Antibody variants against a Mycoplasma Asp23/Gls24 family envelope stress response protein

Target sequence (residues cited without a prefix): MYIDIEKNSKGNLKIESKVINRLVENVILSMTKISDPKNVSSSIYVLDENQLHILATIKIGDEKLQDLNINEDKIFKAIDKTINQTISMKPKNINISYIR

Starting antibody Fv (heavy chain H: and light chain L:, each numbered sequentially): VH: EVKLHQSGAELVNPGASVKISCKAPGYSIKNSYMEWVKQRPGHGLEWIGEIEAGSGETNYNEKFKDKATFTADTSSNTAYMQLSSLTSDDSAVYYCAKDGFYYWGQGTTVTVSS VL: DIELTQSPSSMYASLGERVTITCKASQDIEIYLNWFQQKPGKSPKTLIYHTSLLADGVPSRFSGSGSGQDYSLIISSLEFEDMGIYYCLQQDSEPYTFGGGTKLELK

In silico complex, binder last:
């Protein structure tokens, strides 16, 4: 699935949603103690003409968030910065959902 | 600290089967992928495959698909790998690992007699 | 299958020396590279996961870096206990694959 990510006087830039999902997953995995990449997934959707919404799902099992070095505010800031720097978008919303 | 305990060394005849266990005392394996790795001189480390213990979902390296079978018992907190139709090429040290290869068992040596 | 090529295959280094071991992947593997140390008769021990994250209990003289296809493990000041074989592993794509190893020996 392709998502319009930038509009300017030169036209639209498109990107595959899986690329955005990989960026989000990489950020989370790079700043937490989640050692198995399969424990982090991301989905995105676009609402209201290019409002990018990001949902990250983290499988934590019986672990505590502190033991996995999960700091939501830092993660949100890192995702926002990475998406803005990479594809020139500012996400409208970034949420994290936890699965035991 | 997670410590994985594997079953002891095996000396077996060609054509036989062996079942290696990997237990994670004190840590649930229910939501974990348990990895299996083969090591022998001249072949380095080879990923055999993995099982998600709670669901039973397996992913096999195609090279080992007809050789290895994974099971898990979440009630005993133990993962298993069965090796079938053993040949001399199956003589190796076998490791289990957990959490994206972060934790490793001590290894199980399998020797197939000639 | 993704090929990981480690360099060098073996080396000698002196105590206190900075050691660099490289791992080159046959395609972009992003952050999904791990480093392990294996001593004779022992199981592998995780040093670095996700390219640059230091595993618990690993001395700070170990570090990892890289991106794309090119990755490095660095020992800033070699100690006697650092002898052994070092392996990289990619977890970007199945089948997961290991590098061929780098044997590190003291002069």
């Amino acid at each position: 699935m392709y998502i319009d990510i930038e509009k300017n006087s030169k036209g639209n830039l498109k990107i595959e949603s899986k690329v955005i999902n990989r960026l989000v997953e990489n950020v989370i995995l790079s700043m937490t103690k989640i050692s198995d990449p399969k424990n982090v997934s991301s989905s995105i959707y676009v609402l209201d003409e290019n409002q990018l919404h990001i949902l990250a799902t983290i499988k934590i099992g019986d672990e505590k968030l502190q033991d996995l070095n999960i700091n939501e505010d830092k993660i949100f800031k890192a995702i926002d910065k990475t998406i803005n720097q990479t594809i020139s978008m500012k996400p409208k919303n970034i949420n994290i959902s936890y699965i035991r | 600290e997670v410590k994985l305990h594997q079953s002891g060394a095996e000396l077996v005849n060609p054509g036989a089967s062996v079942k290696i266990s990997c237990k994670a005392p004190g840590y649930s394996i229910k939501n974990s992928y348990m990895e299996w790795v083969k090591q022998r001189p001249g072949h380095g480390l080879e990923w055999i495959g993995e099982i998600e213990a709670g669901s039973g979902e397996t992913n096999y390296n195609e090279k080992f698909k007809d050789k290895a079978t994974f099971t898990a018992d979440t009630s005993s907190n133990t993962a298993y790998m069965q090796l079938s139709s053993l040949t001399s090429d199956d003589s190796a040290v076998y490791y289990c690992a957990k959490d994206g290869f972060y934790y490793w068992g001590q290894g199980t040596t399998v020797t197939v007699s000639s | 299958d993704i090929e990981l090529t480690q360099s060098p295959s073996s080396m000698y280094a002196s105590l206190g020396e900075r050691v660099t071991i490289t791992c080159k992947a046959s395609q972009d593997i992003e952050i999904y590279l791990n480093w392990f140390q294996q001593k004779p008769g022992k199981s592998p021990k995780t040093l670095i996961y996700h390219t640059s994250l230091l595993a618990d209990g690993v001395p700070s003289r170990f570090s990892g870096s890289g991106s794309g296809q090119d990755y490095s493990l660095i020992i800033s000041s070699l100690e006697f206990e650092d002898m052994g074989i070092y392996y990289c592993l990619q977890q970007d794509s199945e089948p997961y694959t290991f590098g061929g190893g780098t044997k590190l020996e003291l002069k």

All structures and binding effects here are computed predictions, so experiments might show something different.

1. Q: How does H:E50->D + H:D99->N change affinity for the target? H:E50 in CDR-H2 forms a salt bridge with K38, and H:D99 in CDR-H3 makes a backbone hydrogen bond to S35. A: It probably lowers it sharply. The variant cannot be placed reliably on the target, and the starting design remains the parent sequence. A shorter acid may reach K38 less easily, and asparagine removes a negative charge, but the two effects cannot be separated.

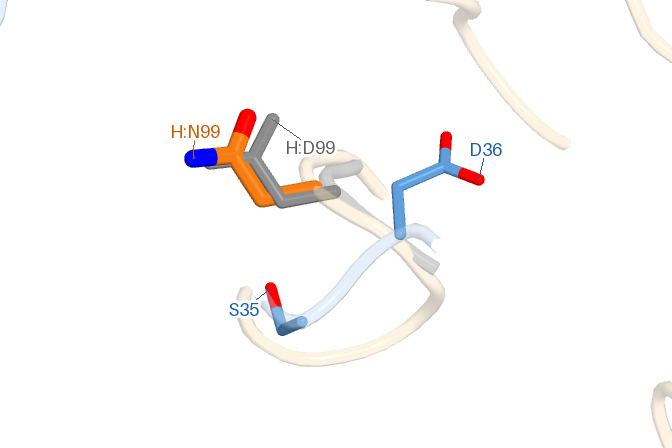
H:D99->N overlaid on the parent's pose near S35 and D36, with the old side chain gray, the new one orange and target residues blue. Only one of the repeated predictions is pictured each time, with dashes for its possible hydrogen bonds; some don't hold up in repeat predictions, and the text doesn't count them.

2. Q: How would binding shift if the binder took on L:Y96->G? This CDR-L3 tyrosine only grazes K38. A: It would likely weaken greatly. No dependable binding arrangement emerges, and the tyrosine stays. So faint a contact does not explain the loss. Tyrosine here may instead support the neighbouring loops where the heavy and light chains meet.

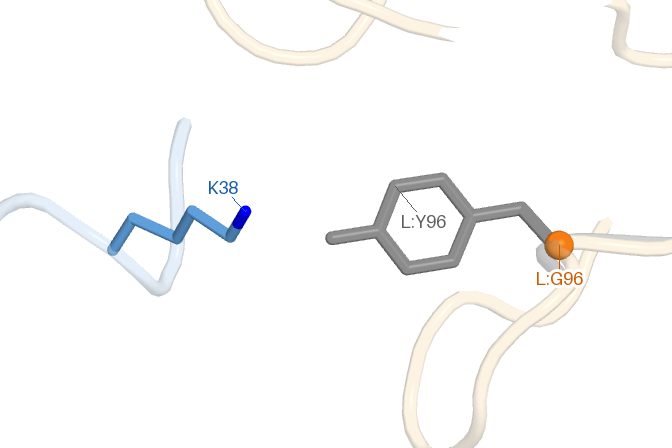
L:Y96->G overlaid on the parent's pose beside K38.

3. Q: True or false: H:S28->E + H:Y102->F + L:Y49->M + L:H50->R would boost affinity? H:S28 brushes D62, H:Y102 rests on S35, and the framework residue L:Y49 lies against K33 and S35. L:H50 in CDR-L2 packs against L29 and S35 and hydrogen-bonds to their backbones. A: False; predicted affinity falls steeply. The modelled placement is uncertain, and the parent sequence stands. Three substitutions alter rings around S35, possibly spoiling a close fit, while the fourth puts an acid near D62. None can be blamed individually.

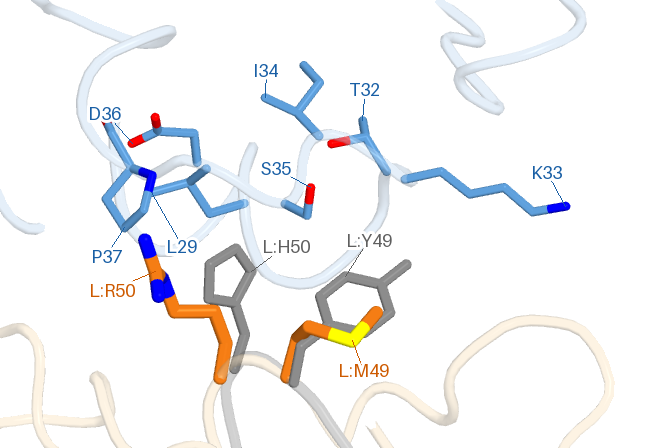
L:H50->R and L:Y49->M overlaid on the parent's pose beside L29 and the stretch from T32 to P37.

4. Q: How does H:K30->T + L:I31->K change affinity? H:K30 in CDR-H1 has no lasting contact with the target, while L:I31 in CDR-L1 packs against the helix residues N26 and L29. A: It probably raises it, and this variant becomes the parent sequence. H:T30 makes no lasting contact either, and L:K31 only skims N26. Elsewhere, H:E50 gains packing against K38, L:Y32 moves its hydrogen bond from N26 to R22, and L:E30 now bonds to N26 through the backbone. L:H50 loses its bond to the L29 backbone. The new side chains do not account for the gain directly, so a small resettling of the interface may be responsible.

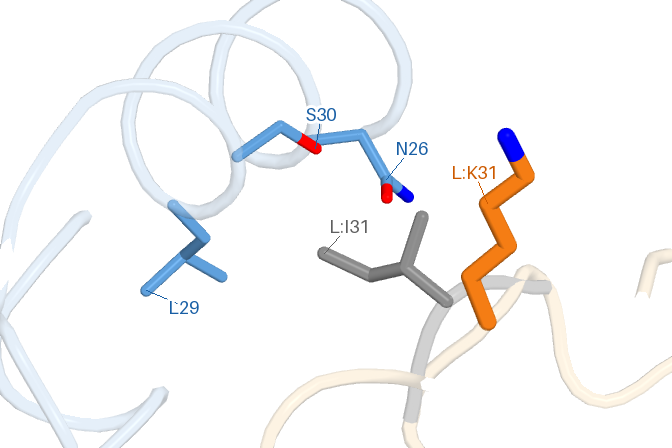
L:I31->K beside N26, L29 and S30.

5. Q: How would binding shift with L:Y49->W + L:D56->N? L:Y49 lies against K33 and S35, and L:D56 in CDR-L2 is only just in contact with K33. A: It would likely weaken a great deal, so neither substitution is kept. L:W49 preserves the packing and adds a hydrogen bond to the I34 backbone, while L:N56 has no stable contact. The larger ring may fit this loop poorly, or removing the acid may cost attraction to K33. An added hydrogen bond does not guarantee a better design.

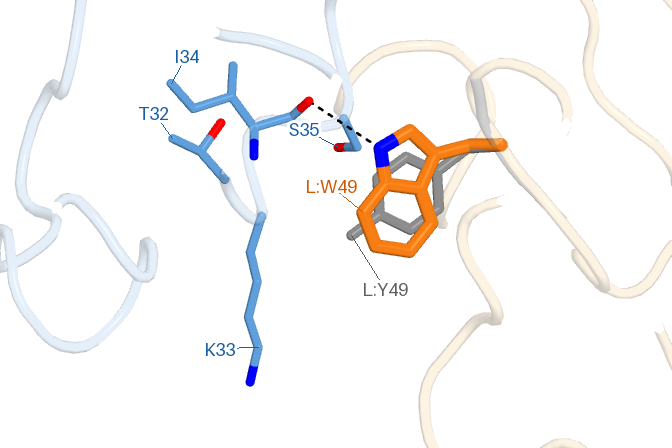
L:Y49->W beside T32, K33, I34 and S35.

6. Q: True or false: H:N31->Y + H:Y33->P + H:D99->E + L:Y96->N would boost affinity? H:N31 in CDR-H1 makes a backbone hydrogen bond to K59 and packs against K59 and R100. H:Y33 leans on K38, H:D99 bonds to S35, and L:Y96 grazes K38. A: False; predicted affinity goes down, and the parent sequence is unchanged. H:Y31 and H:E99 keep the backbone bonds, and H:Y31 packs against K59 and G61. H:T30 also gains a backbone bond to K59. However, H:P33 only brushes D36 and K38, L:N96 loses touch, and both the H:E50 packing on K38 and the H:E52 salt bridge with K59 disappear. Poorer support for these two target lysines is a plausible cause.

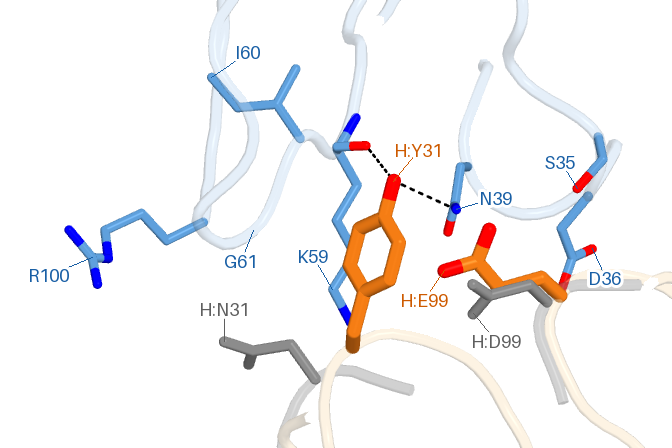
H:N31->Y and H:D99->E with S35, D36, K59, G61 and R100.

7. Q: How does L:E30->Y change affinity? This CDR-L1 glutamate packs against R22, forms a salt bridge with it and makes a backbone hydrogen bond to N26. A: It probably raises it, and the tyrosine enters the parent sequence. L:Y30 gives up the salt bridge, but packs against both K18 and R22 and retains the N26 bond. L:Y32 gains a hydrogen bond to E25, L:H50 packs against N26 and H:N31 against G61, while L:Y49 slips off K33. Contact along the long basic side chains seems to compensate for the exposed charge pair.

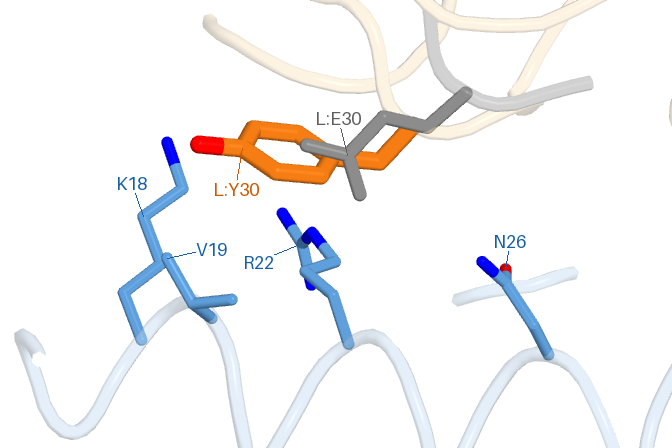
L:E30->Y beside K18, V19, R22 and N26.

8. Q: How would binding shift with H:G54->R + L:Y30->T + L:L53->K + L:E94->D? H:G54 in CDR-H2 has no lasting target contact, and L:Y30 lies against K18 and R22. L:L53 in CDR-L2 rests on S30, and L:E94 in CDR-L3 forms a salt bridge with K38. A: It would probably strengthen, and all four substitutions carry forward. L:K53 packs against L29 and S30 and hydrogen-bonds to the backbones of L29, T32 and I34. L:T30 packs against R22, hydrogen-bonds to it and keeps the N26 bond. Neither H:R54 nor L:D94 holds a contact, but H:E35 now pairs with K38 and H:N31 bonds to D62. L:D92 loses a salt bridge to K18 and a backbone bond to R22. Lysine is well suited to the free carbonyls at the end of a helix, which could explain the gain, although its contribution is not isolated.

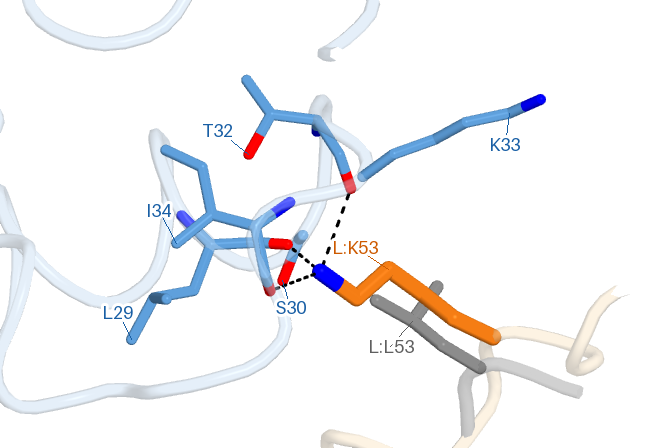
L:L53->K beside L29, S30, T32, K33 and I34.

9. Q: True or false: L:Y32->F + L:K53->F would boost affinity? L:Y32 in CDR-L1 hydrogen-bonds to R22 and packs against R22, L29 and P37. L:K53 bonds to the backbones of L29, T32 and I34. A: False; predicted affinity drops heavily, and the parent sequence holds. No trustworthy complex is obtained. Phenylalanine offers neither a hydroxyl nor an amine, so the loss of hydrogen bonding at either site may be responsible.

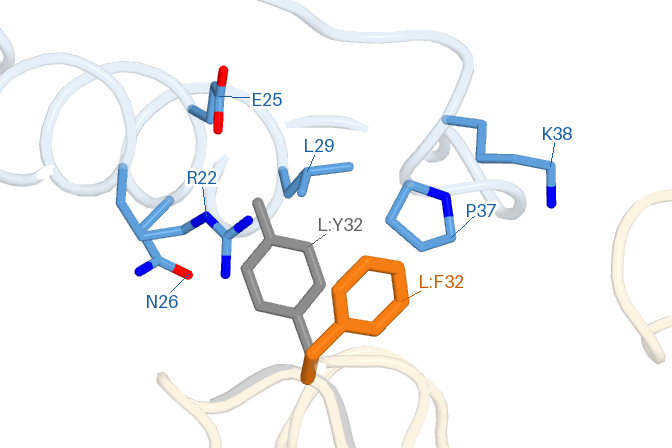
L:Y32->F overlaid on the parent's pose near R22, E25, N26, L29 and P37.

10. Q: How does H:E50->I + H:Y102->R + L:Y49->W + L:D92->H change affinity? H:E50 both packs and pairs with K38, H:Y102 rests on S35, and L:Y49 lies against K33 and S35. L:D92 in CDR-L3 forms a salt bridge with R22. A: It probably lowers it, and the variant is set aside. H:I50 keeps only the packing, L:W49 packs against S35 alone, and L:H92 replaces its salt bridge with hydrogen bonding. H:R102 stays on S35 and gains a salt bridge with E63, while L:D94 takes over from H:E35 in pairing with K38. These gains apparently fail to offset the acids removed beside K38 and R22, though the tryptophan could also contribute.

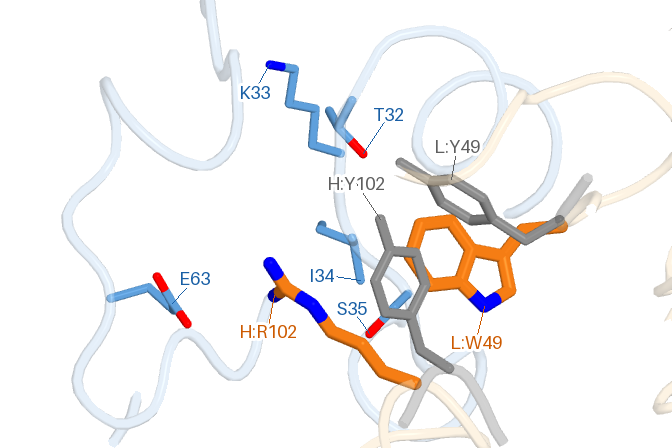
L:Y49->W and H:Y102->R with K33, I34, S35 and E63.

11. Q: How would binding shift with H:E50->D + H:Y102->N + L:T30->D + L:Y32->T? H:E50 engages K38, and H:Y102 rests on S35. L:T30 bonds to R22 and N26, while L:Y32 spans R22, L29 and P37. A: It would likely weaken markedly, leaving the parent sequence in place. H:D50 keeps the salt bridge without the packing, H:N102 hydrogen-bonds to S35, and L:D30 pairs with R22 and bonds to N26. L:T32 reaches only P37. L:K53 gains a bond to the S30 backbone but loses its L29 packing and I34 bond, and H:G100 loses its backbone bond to D36. The new polar contacts seem a poor exchange for the lost packing.

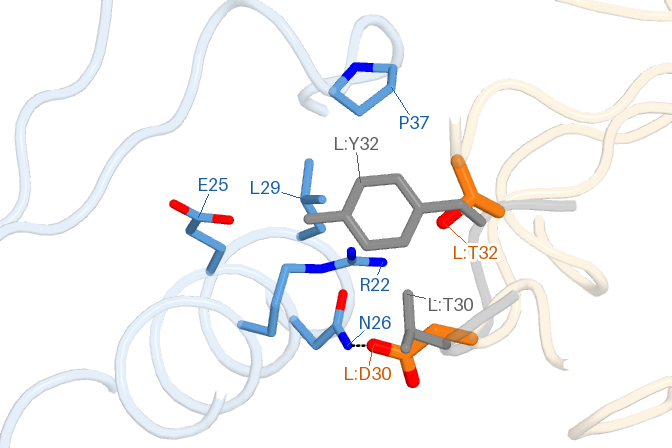
L:Y32->T and L:T30->D beside R22, E25, N26, L29 and P37.

12. Q: True or false: H:N31->G + H:G100->K + L:Y49->F + L:K53->Y would boost affinity? H:N31 contacts K59, G61 and D62, and H:G100 in CDR-H3 makes a backbone hydrogen bond to D36. L:Y49 lies against K33 and S35, and L:K53 bonds to the target backbone nearby. A: False; affinity is predicted to fall a long way, and nothing is carried forward. The position of the antibody becomes uncertain. Possible causes include crowding where the glycine approaches D36, loss of the asparagine's contacts, and a ring that cannot reproduce the lysine's bonds.

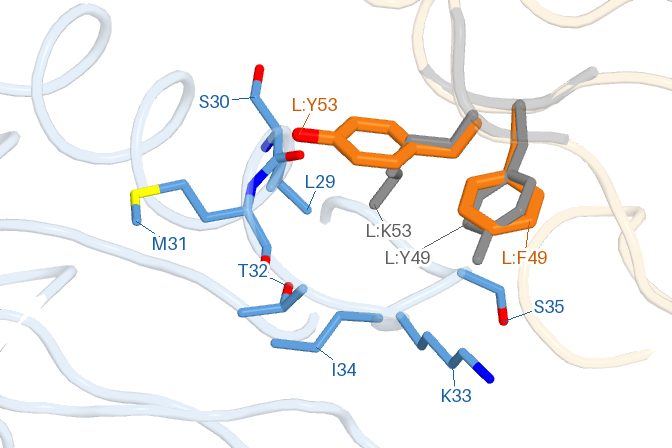
L:K53->Y and L:Y49->F overlaid on the parent's pose along L29 to S35.

13. Q: How does H:D99->N + H:Y102->N change affinity? Both CDR-H3 residues meet S35, the aspartate through a backbone hydrogen bond and the tyrosine through packing. A: It probably lowers it substantially, so the parent sequence is retained. Both asparagines keep those contacts, which leaves no direct explanation. Elsewhere, H:E35 loses its salt bridge with K38, and L:K53 leaves L29 and bonds to the S30 backbone. The original residues may help hold the interface in alignment.

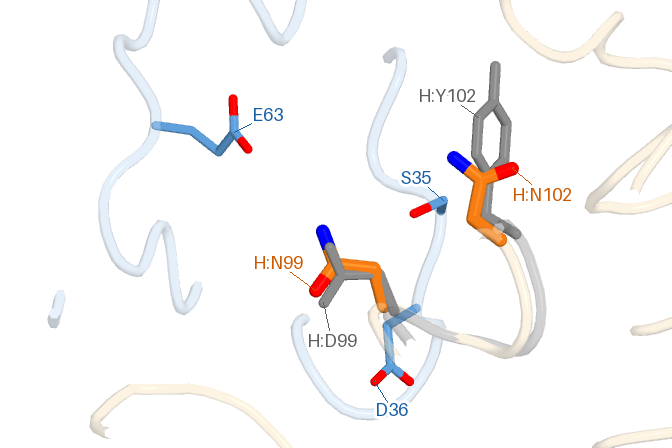
H:D99->N and H:Y102->N near S35, D36 and E63.

14. Q: How would binding shift with H:S28->G + H:Y33->F + H:D99->V + L:Y32->I? H:S28 brushes D62, H:Y33 leans on K38, H:D99 bonds to S35, and L:Y32 spans R22, L29 and P37. A: It would likely weaken severely, and the variant is dropped. No convincing bound structure results. Every substitution removes a polar group, and isoleucine lacks tyrosine's reach, but their individual shares are unknown.

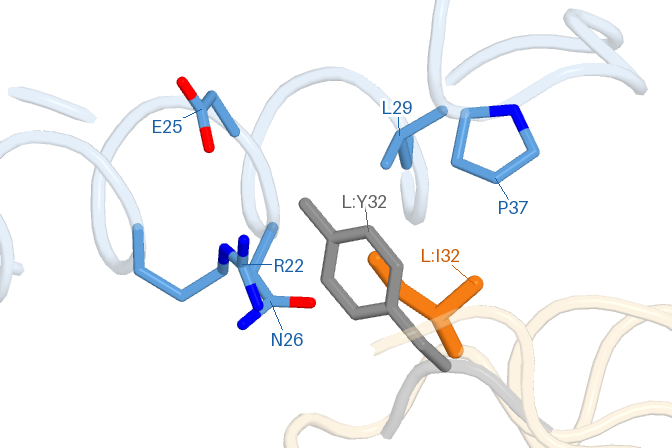
L:Y32->I overlaid on the parent's pose near R22, E25, N26, L29 and P37.

15. Q: True or false: L:Y96->F would boost affinity? The tyrosine still makes only glancing contact with K38. A: False; predicted affinity goes down sharply, and the tyrosine stays. The complex cannot be modelled with confidence, although only a hydroxyl is removed. Target contacts do not explain this. Together with the glycine result, it suggests that a ring alone is insufficient and that the hydroxyl may help organize the binding site.

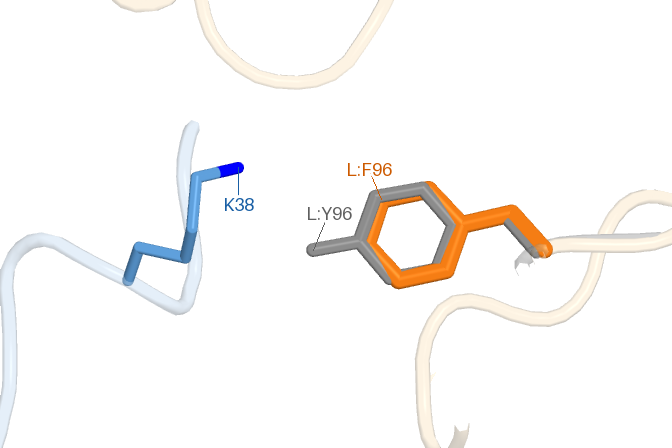
L:Y96->F overlaid on the parent's pose beside K38.

The best design overall is variant 8, which has a confidently modelled interface and is predicted to bind far better than the start. It carries H:K30->T + H:G54->R + L:E30->T + L:I31->K + L:L53->K + L:E94->D.

Final sequence: VH: EVKLHQSGAELVNPGASVKISCKAPGYSITNSYMEWVKQRPGHGLEWIGEIEARSGETNYNEKFKDKATFTADTSSNTAYMQLSSLTSDDSAVYYCAKDGFYYWGQGTTVTVSS VL: DIELTQSPSSMYASLGERVTITCKASQDITKYLNWFQQKPGKSPKTLIYHTSKLADGVPSRFSGSGSGQDYSLIISSLEFEDMGIYYCLQQDSDPYTFGGGTKLELK

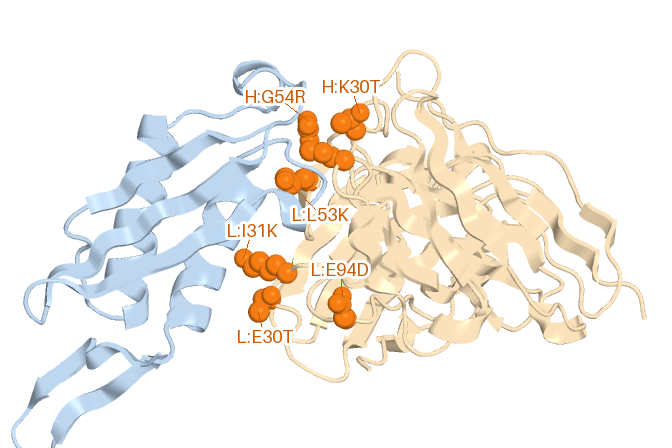
The whole final complex, with the target pale blue, the binder pale orange and side chains that differ from the start shown as orange spheres.

The predictions favor a binder that meets this target's basic residues with acids: H:E35 and H:E50 at K38, H:E52 at K59, L:D92 at R22 and L:D56 at K33. Along the helix, they favor tyrosine at L:32 across R22, L29 and P37, histidine at L:50 beside N26 and L29, and lysine at L:53 to bond with the target backbone. L:30 needs no charge, since tyrosine and threonine both appear in improved variants.

Around S35 to K38, the preferred design keeps tyrosines at H:33, H:102 and L:49, with H:D99 and H:G100 providing backbone bonds. H:N31 adds polar contact near K59 and D62.

The clearest thing to avoid is replacing L:Y96, despite its slight contact. Changes at L:Y32, L:Y49, H:E50, H:D99 and H:Y102, or an aromatic ring at L:53, also look risky, though each appears only in combination with other substitutions. New salt bridges or hydrogen bonds bring no net predicted gain in the variants that also give up this core.